Interviewer: The target is the bacterial toxin YoeB: MEIFLTEEFQKRYQELPKTIQRKAEKRENLFHQNPFHPSLHTEKIEPKGKEVWSFRIDKRYRIFFRFIDGGKTLFLTVGPHDWIYKIRF

The starting minibinder is: LLEKVLKLLREAYAEYAKKARDYLSSEEFHNAAGSEEAVEKAKSKIFILFQGALNQIVAKAYGKLSDDEKEEVSALMFELQAKLKKILNQ

Backbone model:
Amino acid sequence: MEIFLTEEFQKRYQELPKTIQRKAEKRENLFHQNPFHPSLHTEKIEPKGKEVWSFRIDKRYRIFFRFIDGGKTLFLTVGPHDWIYKIRF
Amino acid sequence: LLEKVLKLLREAYAEYAKKARDYLSSEEFHNAAGSEEAVEKAKSKIFILFQGALNQIVAKAYGKLSDDEKEEVSALMFELQAKLKKILNQ
Repeated sequence: MEIFLTEEFQKRYQELPKTIQRKAEKRENLFHQNPFHPSLHTEKIEPKGKEVWSFRIDKRYRIFFRFIDGGKTLFLTVGPHDWIYKIRF
Repeated sequence: LLEKVLKLLREAYAEYAKKARDYLSSEEFHNAAGSEEAVEKAKSKIFILFQGALNQIVAKAYGKLSDDEKEEVSALMFELQAKLKKILNQ
């Protein structure tokens, strides 16, 4: 798949602790192979009509993303797990 | 639902395996055979579109699958991607 990064994702990624950035690189490599690998805990975010998903970096952080036509994937943002309930797209 | 998802994944593989073999037999491939970069770009496009097809199939059903069923789907996705990559690398 092809992965594209928004400006918001890039900004928030740079704000993460270095240890979390290293974890995110490993999780992104796994995601690139299989976005539905069980260890990623991939979930569709409410409201489901927005077609936003997340996958786990660790217990505290998730990457929020959308599948796009043509085998493309757009990373929207990265942040704390509880953003599942707060974030609007 | 699991059986339907697995069948759809295998059908997508059959479609893209045919596309890969058709490309490798095409005039485009033969004309570009001296350009390693052009050939790798075309192969990558076929593979990326295949991944997209698999991801769309799974995305539609994912919330309805059990954890054990998700494991089976994940294993088949990995297997089919490896098979297509083998065809593209001849």

Designer: Every structure and binding effect here is a computed prediction, not a measurement.

Interviewer: Take G52N/V58A/E71D. Binder G52 and V58, in helix 3, graze target G71 and rest on target F36, respectively, while E71 in helix 4 meets target P38. Is this predicted to mature affinity?

Designer: No, predicted affinity erodes sharply, and no reliable bound arrangement emerges. A larger residue 52 may crowd the target, or the shorter side chains may lose contact. The starting sequence remains the working design.

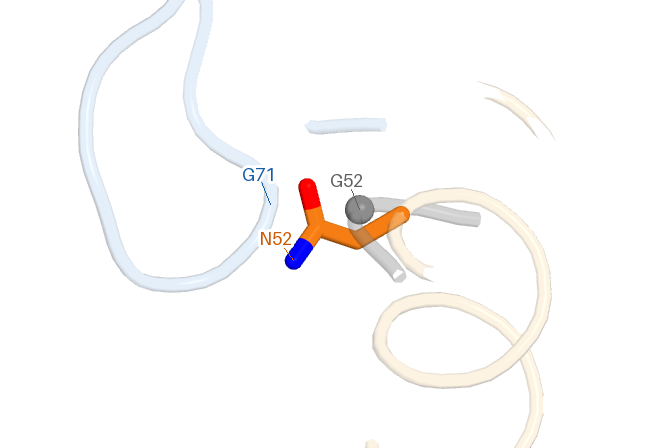
Binder G52N beside target G71, with the old side chain gray, the new one orange and target residues blue. The close-ups each come from a single predicted structure, whose polar contacts are dashed; a bond that most other predictions lack is treated as absent in the text.

Interviewer: Binder I48, in helix 3, touches target M1, E2 and G71, and Q81, in helix 4, hydrogen-bonds to the target's Q33 backbone. Would dropping I48N/Q81N mean missing a better binder?

Designer: Yes, it is predicted to bind better and becomes the working design. N48 touches target M1 and hydrogen-bonds to its backbone, while N81 keeps the Q33 bond. Binder Q51 gains a bond to the target's H32 backbone, A59 reaches target F67, and E71 leaves target P38. A small amide may suit the exposed backbone at M1, though neither mutation is tested alone.

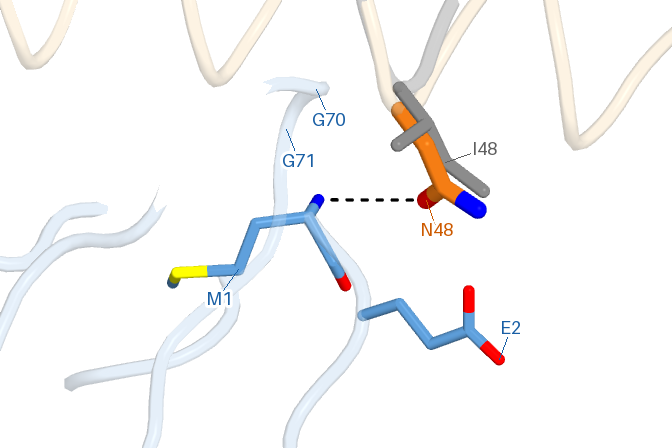
Binder I48N with target M1, E2, G70 and G71.

Interviewer: Binder Q51 bonds to the backbones of target M1 and H32, N55 lies against target P35 and F67, and S74 bonds to target N34 and touches P38. Is Q51N/N55S/S74T enhancing, neutral or detrimental?

Designer: Strongly detrimental in the prediction, with no dependable placement on the target. These mutations look conservative, but hydrogen bonds need precise geometry, which shortening or branching a side chain could spoil.

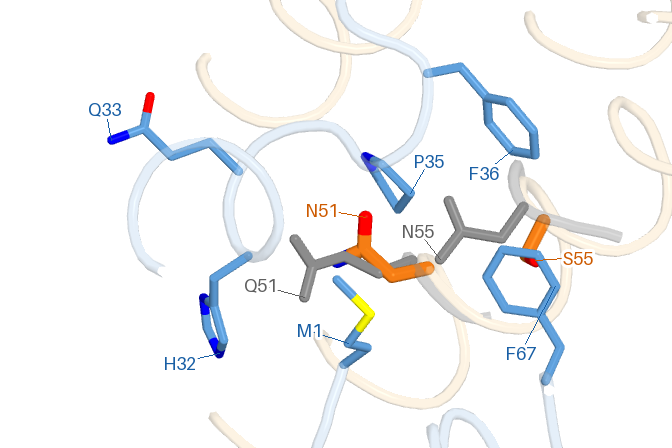
Binder Q51N/N55S overlaid on the earlier pose, with target M1, H32, P35 and F67.

Interviewer: N48V/S74E replaces the binder's hydrogen-bonding partners for target M1 and N34 at those positions. Will it engage the target more strongly?

Designer: No, it is expected to engage far less strongly, and its position is uncertain. Valine's side chain cannot hydrogen-bond, and glutamate may be too long for the serine's space.

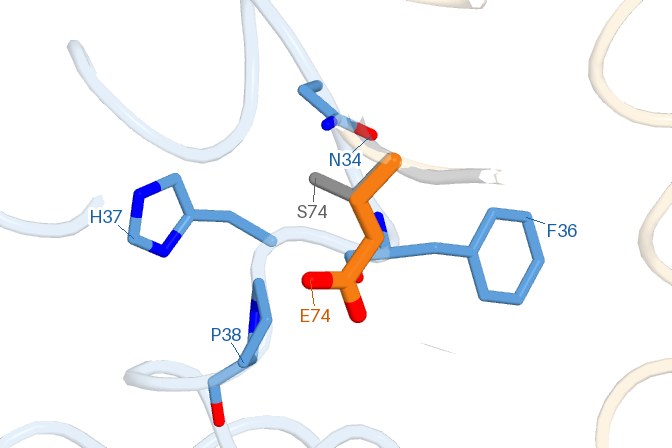
Binder S74E overlaid on the earlier pose, with target N34, F36, H37 and P38.

Interviewer: Binder N55 contacts target P35 and F67, A59 sits against target W53 and F67, and S74 bonds to target N34. Would N55Y/A59T/S74E count as affinity-maturing?

Designer: No, computed affinity falls steeply, without a convincing complex. Every mutation adds bulk at a contact, so crowding is plausible.

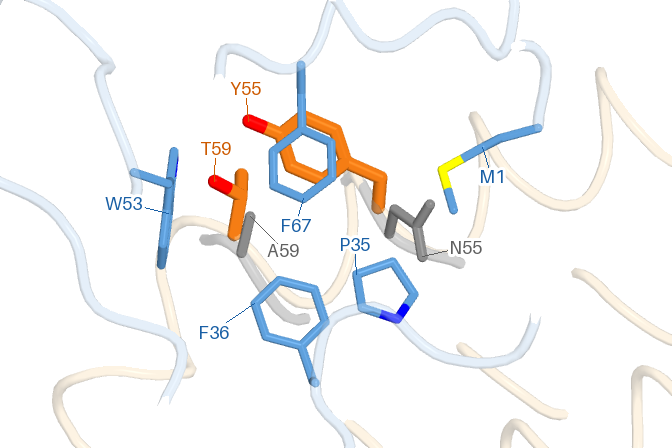
Binder N55Y/A59T overlaid on the earlier pose, with target P35, F36, W53 and F67.

Interviewer: Binder V58, A59 and Y62, along helix 3, together cover the target's aromatic F36, W53 and F67. If I skip V58E/A59I/Y62L, do I miss a better binder?

Designer: No, predicted binding declines greatly, and no clear binding mode remains. Burying glutamate's charge against target F36 would probably be costly, and the other mutations may upset the fit against the rings.

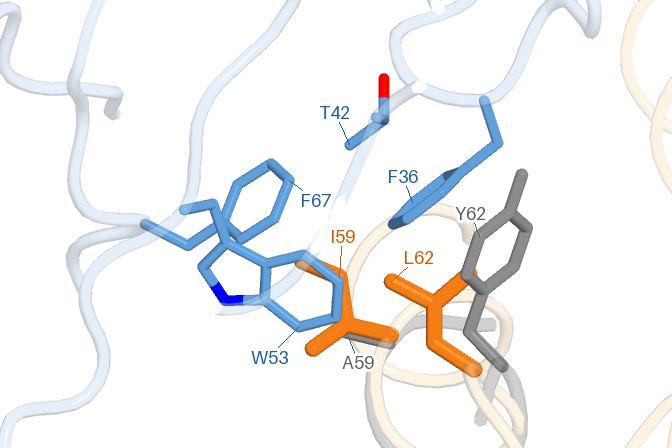
Binder A59I/Y62L overlaid on the earlier pose, with target F36, T42, W53 and F67.

Interviewer: Binder A14, in helix 1, has no lasting target contact. Q56 in helix 3 only brushes target D69, as F78 in helix 4 does target Q33. How would you classify A14V/Q56T/F78D?

Designer: Strongly enhancing for predicted affinity, so this becomes the working design. D78 rests against target N34 and hydrogen-bonds to it, and binder S74 gains a bond to the target's F36 backbone. V14 and T56 make no steady target contact. Aspartate plausibly suits this polar spot better than phenylalanine, although the variant doesn't isolate it.

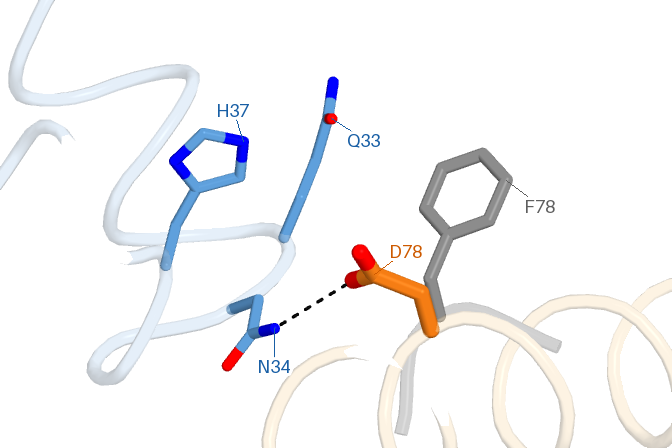
Binder F78D with target Q33, N34 and H37.

Interviewer: Binder Y62 leans on target F36 and W53, and D78 has that grip on target N34. Will Y62F/D78N let the binder hold on more strongly?

Designer: No, less strongly, as modelled. F62 keeps the aromatic contacts, and binder N55 picks up target F36. N78 still bonds to target N34 but no longer nestles against it. The loss could reflect the missing charge, the missing tyrosine hydroxyl, or both.

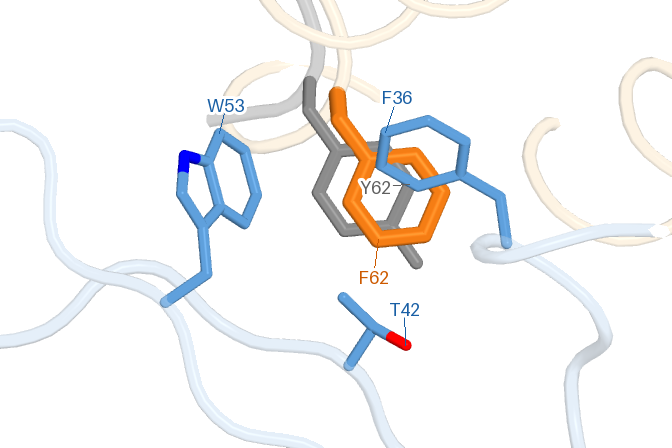
Binder Y62F with target F36, T42 and W53.

Interviewer: Binder Q51 bridges the target's M1 and H32 backbones, and N55 meets target P35 and F67. Does Q51K/N55G mature affinity?

Designer: No, it erodes predicted affinity badly. K51 still touches target M1 but loses the backbone bonds, and G55 merely skims target F36. Lysine cannot both donate and accept hydrogen bonds as glutamine's amide does, while glycine removes packing and may loosen the helix.

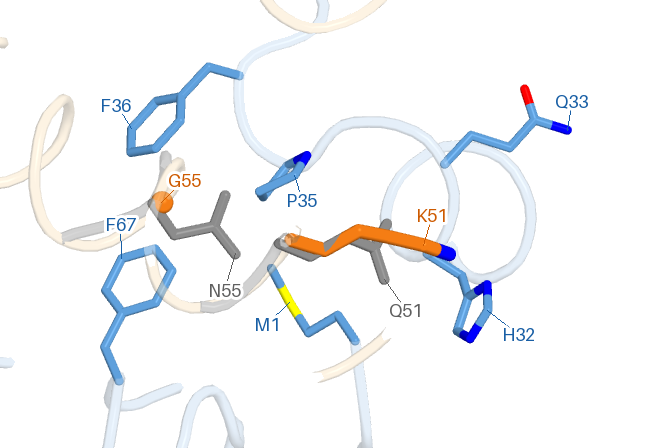
Binder Q51K/N55G with target M1, H32, P35, F36 and F67.

Interviewer: Q51V/V58E/S74Y changes that same glutamine, the valine on target F36, and the serine bonded to target N34 and F36. Would leaving it out cost me a better binder?

Designer: No, it is predicted to bind far worse, with no trustworthy docking. Valine cannot make the glutamine's side-chain bonds, glutamate brings charge to a hydrophobic contact, and tyrosine may overfill the serine's site.

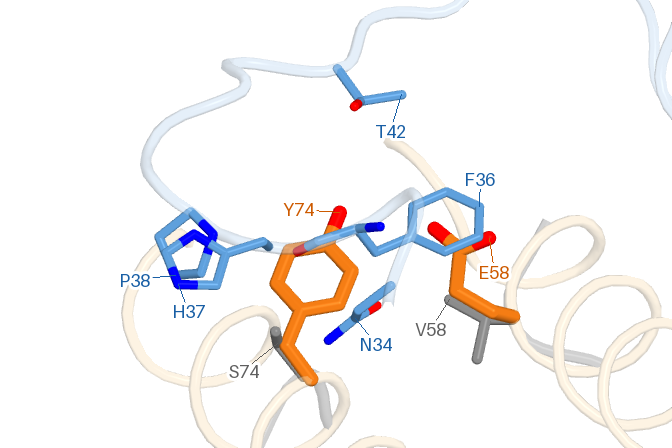
Binder S74Y/V58E overlaid on the earlier pose, with target N34, F36, P38 and T42.

Interviewer: Binder L49, in helix 3, rests on target G70. In helix 4, E79 has no steady target contact and N81 bonds to the target's Q33 backbone. Is L49E/E79K/N81Q enhancing, neutral or detrimental?

Designer: Detrimental to computed affinity. Q81 keeps the backbone bond, but E49 leaves target G70, K79 gains nothing, and binder D78 loses its packing against target N34. Losing the leucine's nonpolar contact may contribute.

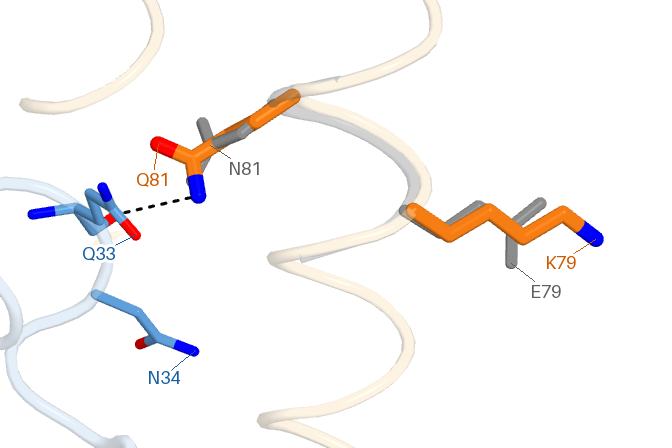
Binder N81Q/E79K with target Q33 and N34.

Interviewer: Binder L49 touches target G70, Q51 bonds to target M1 and H32, and A59 faces target W53 and F67. Will L49V/Q51N/A59L strengthen engagement?

Designer: No, predicted engagement is much weaker, and the complex is too uncertain to read contacts from. The shorter residues may fall short of their partners, while leucine at 59 may push against the rings.

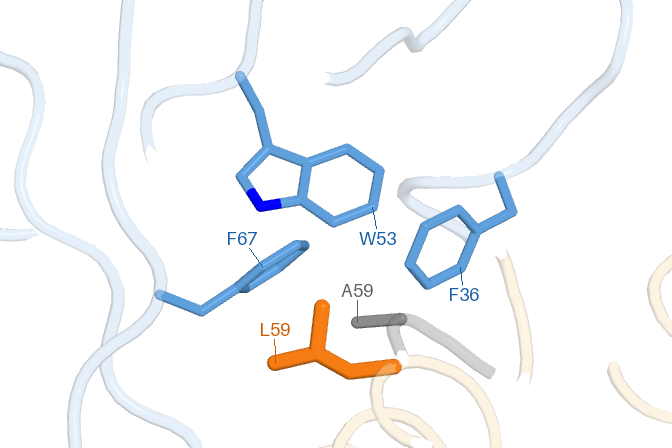
Binder A59L with target F36, W53 and F67.

Interviewer: Would L49N/N81Y, replacing the leucine on target G70 and the asparagine bonded to target Q33, be an affinity-maturing change?

Designer: No, modelled affinity erodes. N49 hardly reaches target G70, and Y81 trades the Q33 backbone bond for contact with target N34. The ring apparently doesn't make up for what the pair gives away.

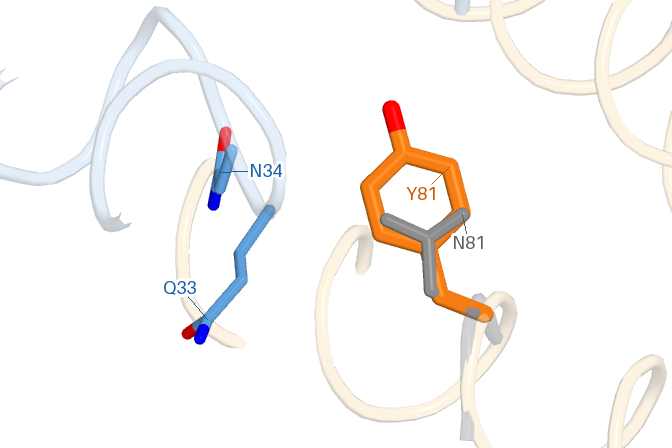
Binder N81Y with target Q33 and N34.

Interviewer: L49V/A59I puts branched side chains at the binder's contacts with target G70 and with target W53 and F67. Would dropping it mean missing a better binder?

Designer: No, predicted binding declines steeply. I59 still touches the rings, but V49 loses target G70 and binder M77 loses its contact with target N34. Isoleucine may prop the surfaces apart, though the shorter residue 49 could also be responsible.

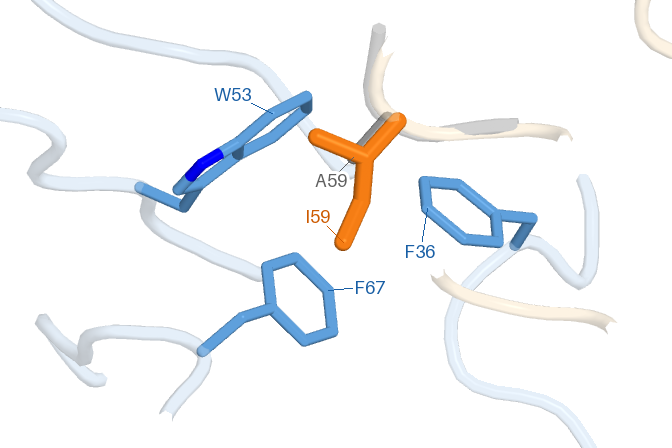
Binder A59I with target F36, W53 and F67.

Interviewer: Binder N48 bonds to the target's M1 backbone, and D78 to target N34. How do you classify N48S/D78A?

Designer: Highly detrimental, by prediction. S48 preserves the bond and packing with target M1, whereas A78 has no lasting target contact. That points toward the aspartate as the important loss, without clearing N48S.

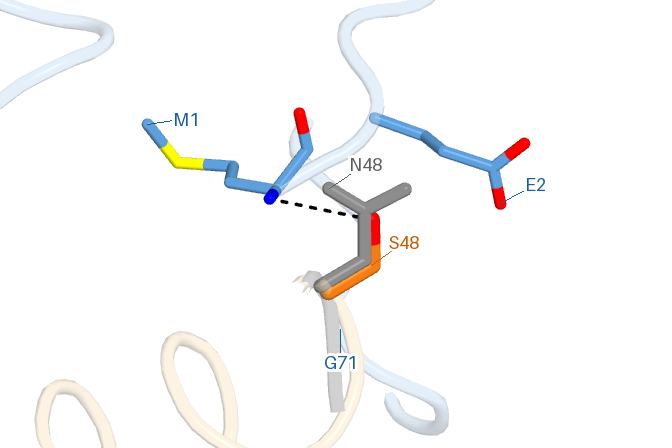
Binder N48S with target M1, E2 and G71.

Interviewer: Binder G52 just grazes target G71, and A59 tucks against target W53 and F67. Will G52N/A59V engage more strongly?

Designer: No, far less strongly in the prediction. N52 contacts target G70 and G71, but binder L49 loses G70. V59 keeps target F67 and exchanges W53 for F36. Small residues here probably let helix 3 sit close, so new contacts need not mean a better fit.

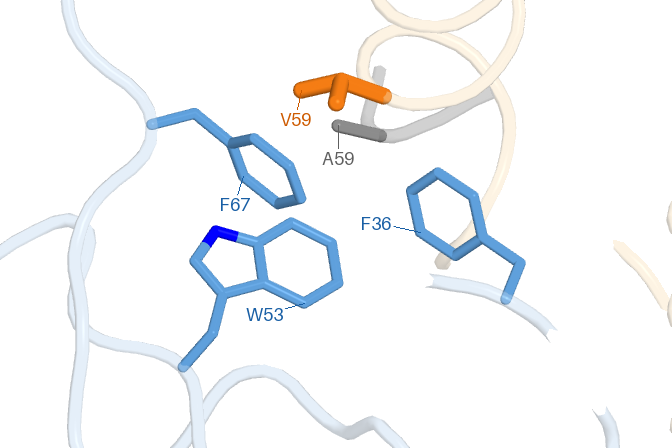
Binder A59V with target F36, W53 and F67.

Interviewer: Binder L49 meets target G70, V58 target F36, and Y62 target F36 and W53. Would L49I/V58E/Y62F mature affinity?

Designer: No, expected affinity drops sharply, and the binder finds no settled position. Every variant containing V58E fares this way, consistent with charge being unwelcome beside target F36, though it always comes with other mutations.

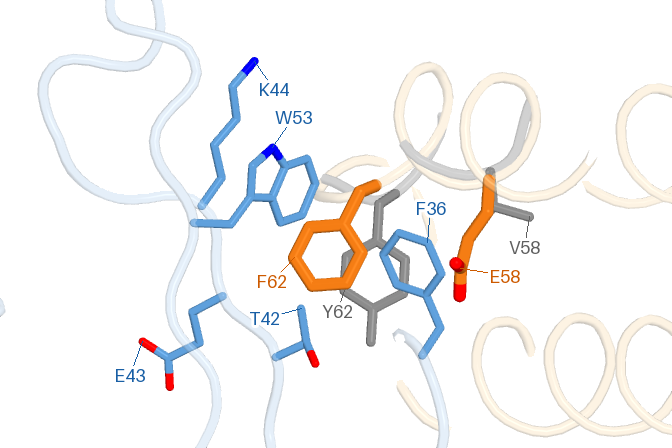
Binder Y62F/V58E overlaid on the earlier pose, with target F36, T42, E43, K44 and W53.

Interviewer: Which design comes out best overall?

Designer: The one carrying A14V/I48N/Q56T/F78D/Q81N. It is predicted to bind far better than the start, with a confidently modelled interface: LLEKVLKLLREAYVEYAKKARDYLSSEEFHNAAGSEEAVEKAKSKIFNLFQGALNTIVAKAYGKLSDDEKEEVSALMDELNAKLKKILNQ

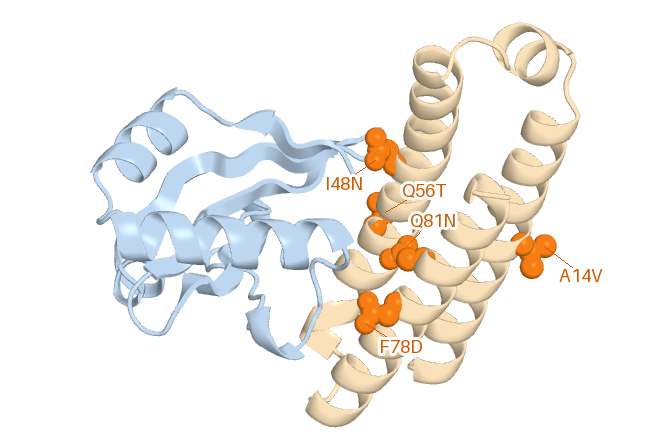
The final complex, with the target pale blue, the binder pale orange and side chains that differ from the start as orange spheres.

Interviewer: What does this target want from a binder?

Designer: The predictions favor a hydrophobic center flanked by hydrogen bonds, presented by helices 3 and 4. Binder V58, A59, Y62 and M77 cover the target's F36, W53 and F67, with N55 against target P35 and F67 and leucine at 49 on target G70.

On one flank, they favor a small polar residue such as asparagine at binder 48 for the target's M1 backbone, and glutamine at 51 to bridge it to H32. On the other, they favor binder S74 bonding to target N34 and the F36 backbone, D78 holding target N34, and N81 reaching the target's Q33 backbone.

They disfavor variants that enlarge binder 52, 59 or 74, put glutamate at 58, or replace L49, Q51 or D78. Since the mutations all come in combinations, each single-position preference remains an inference.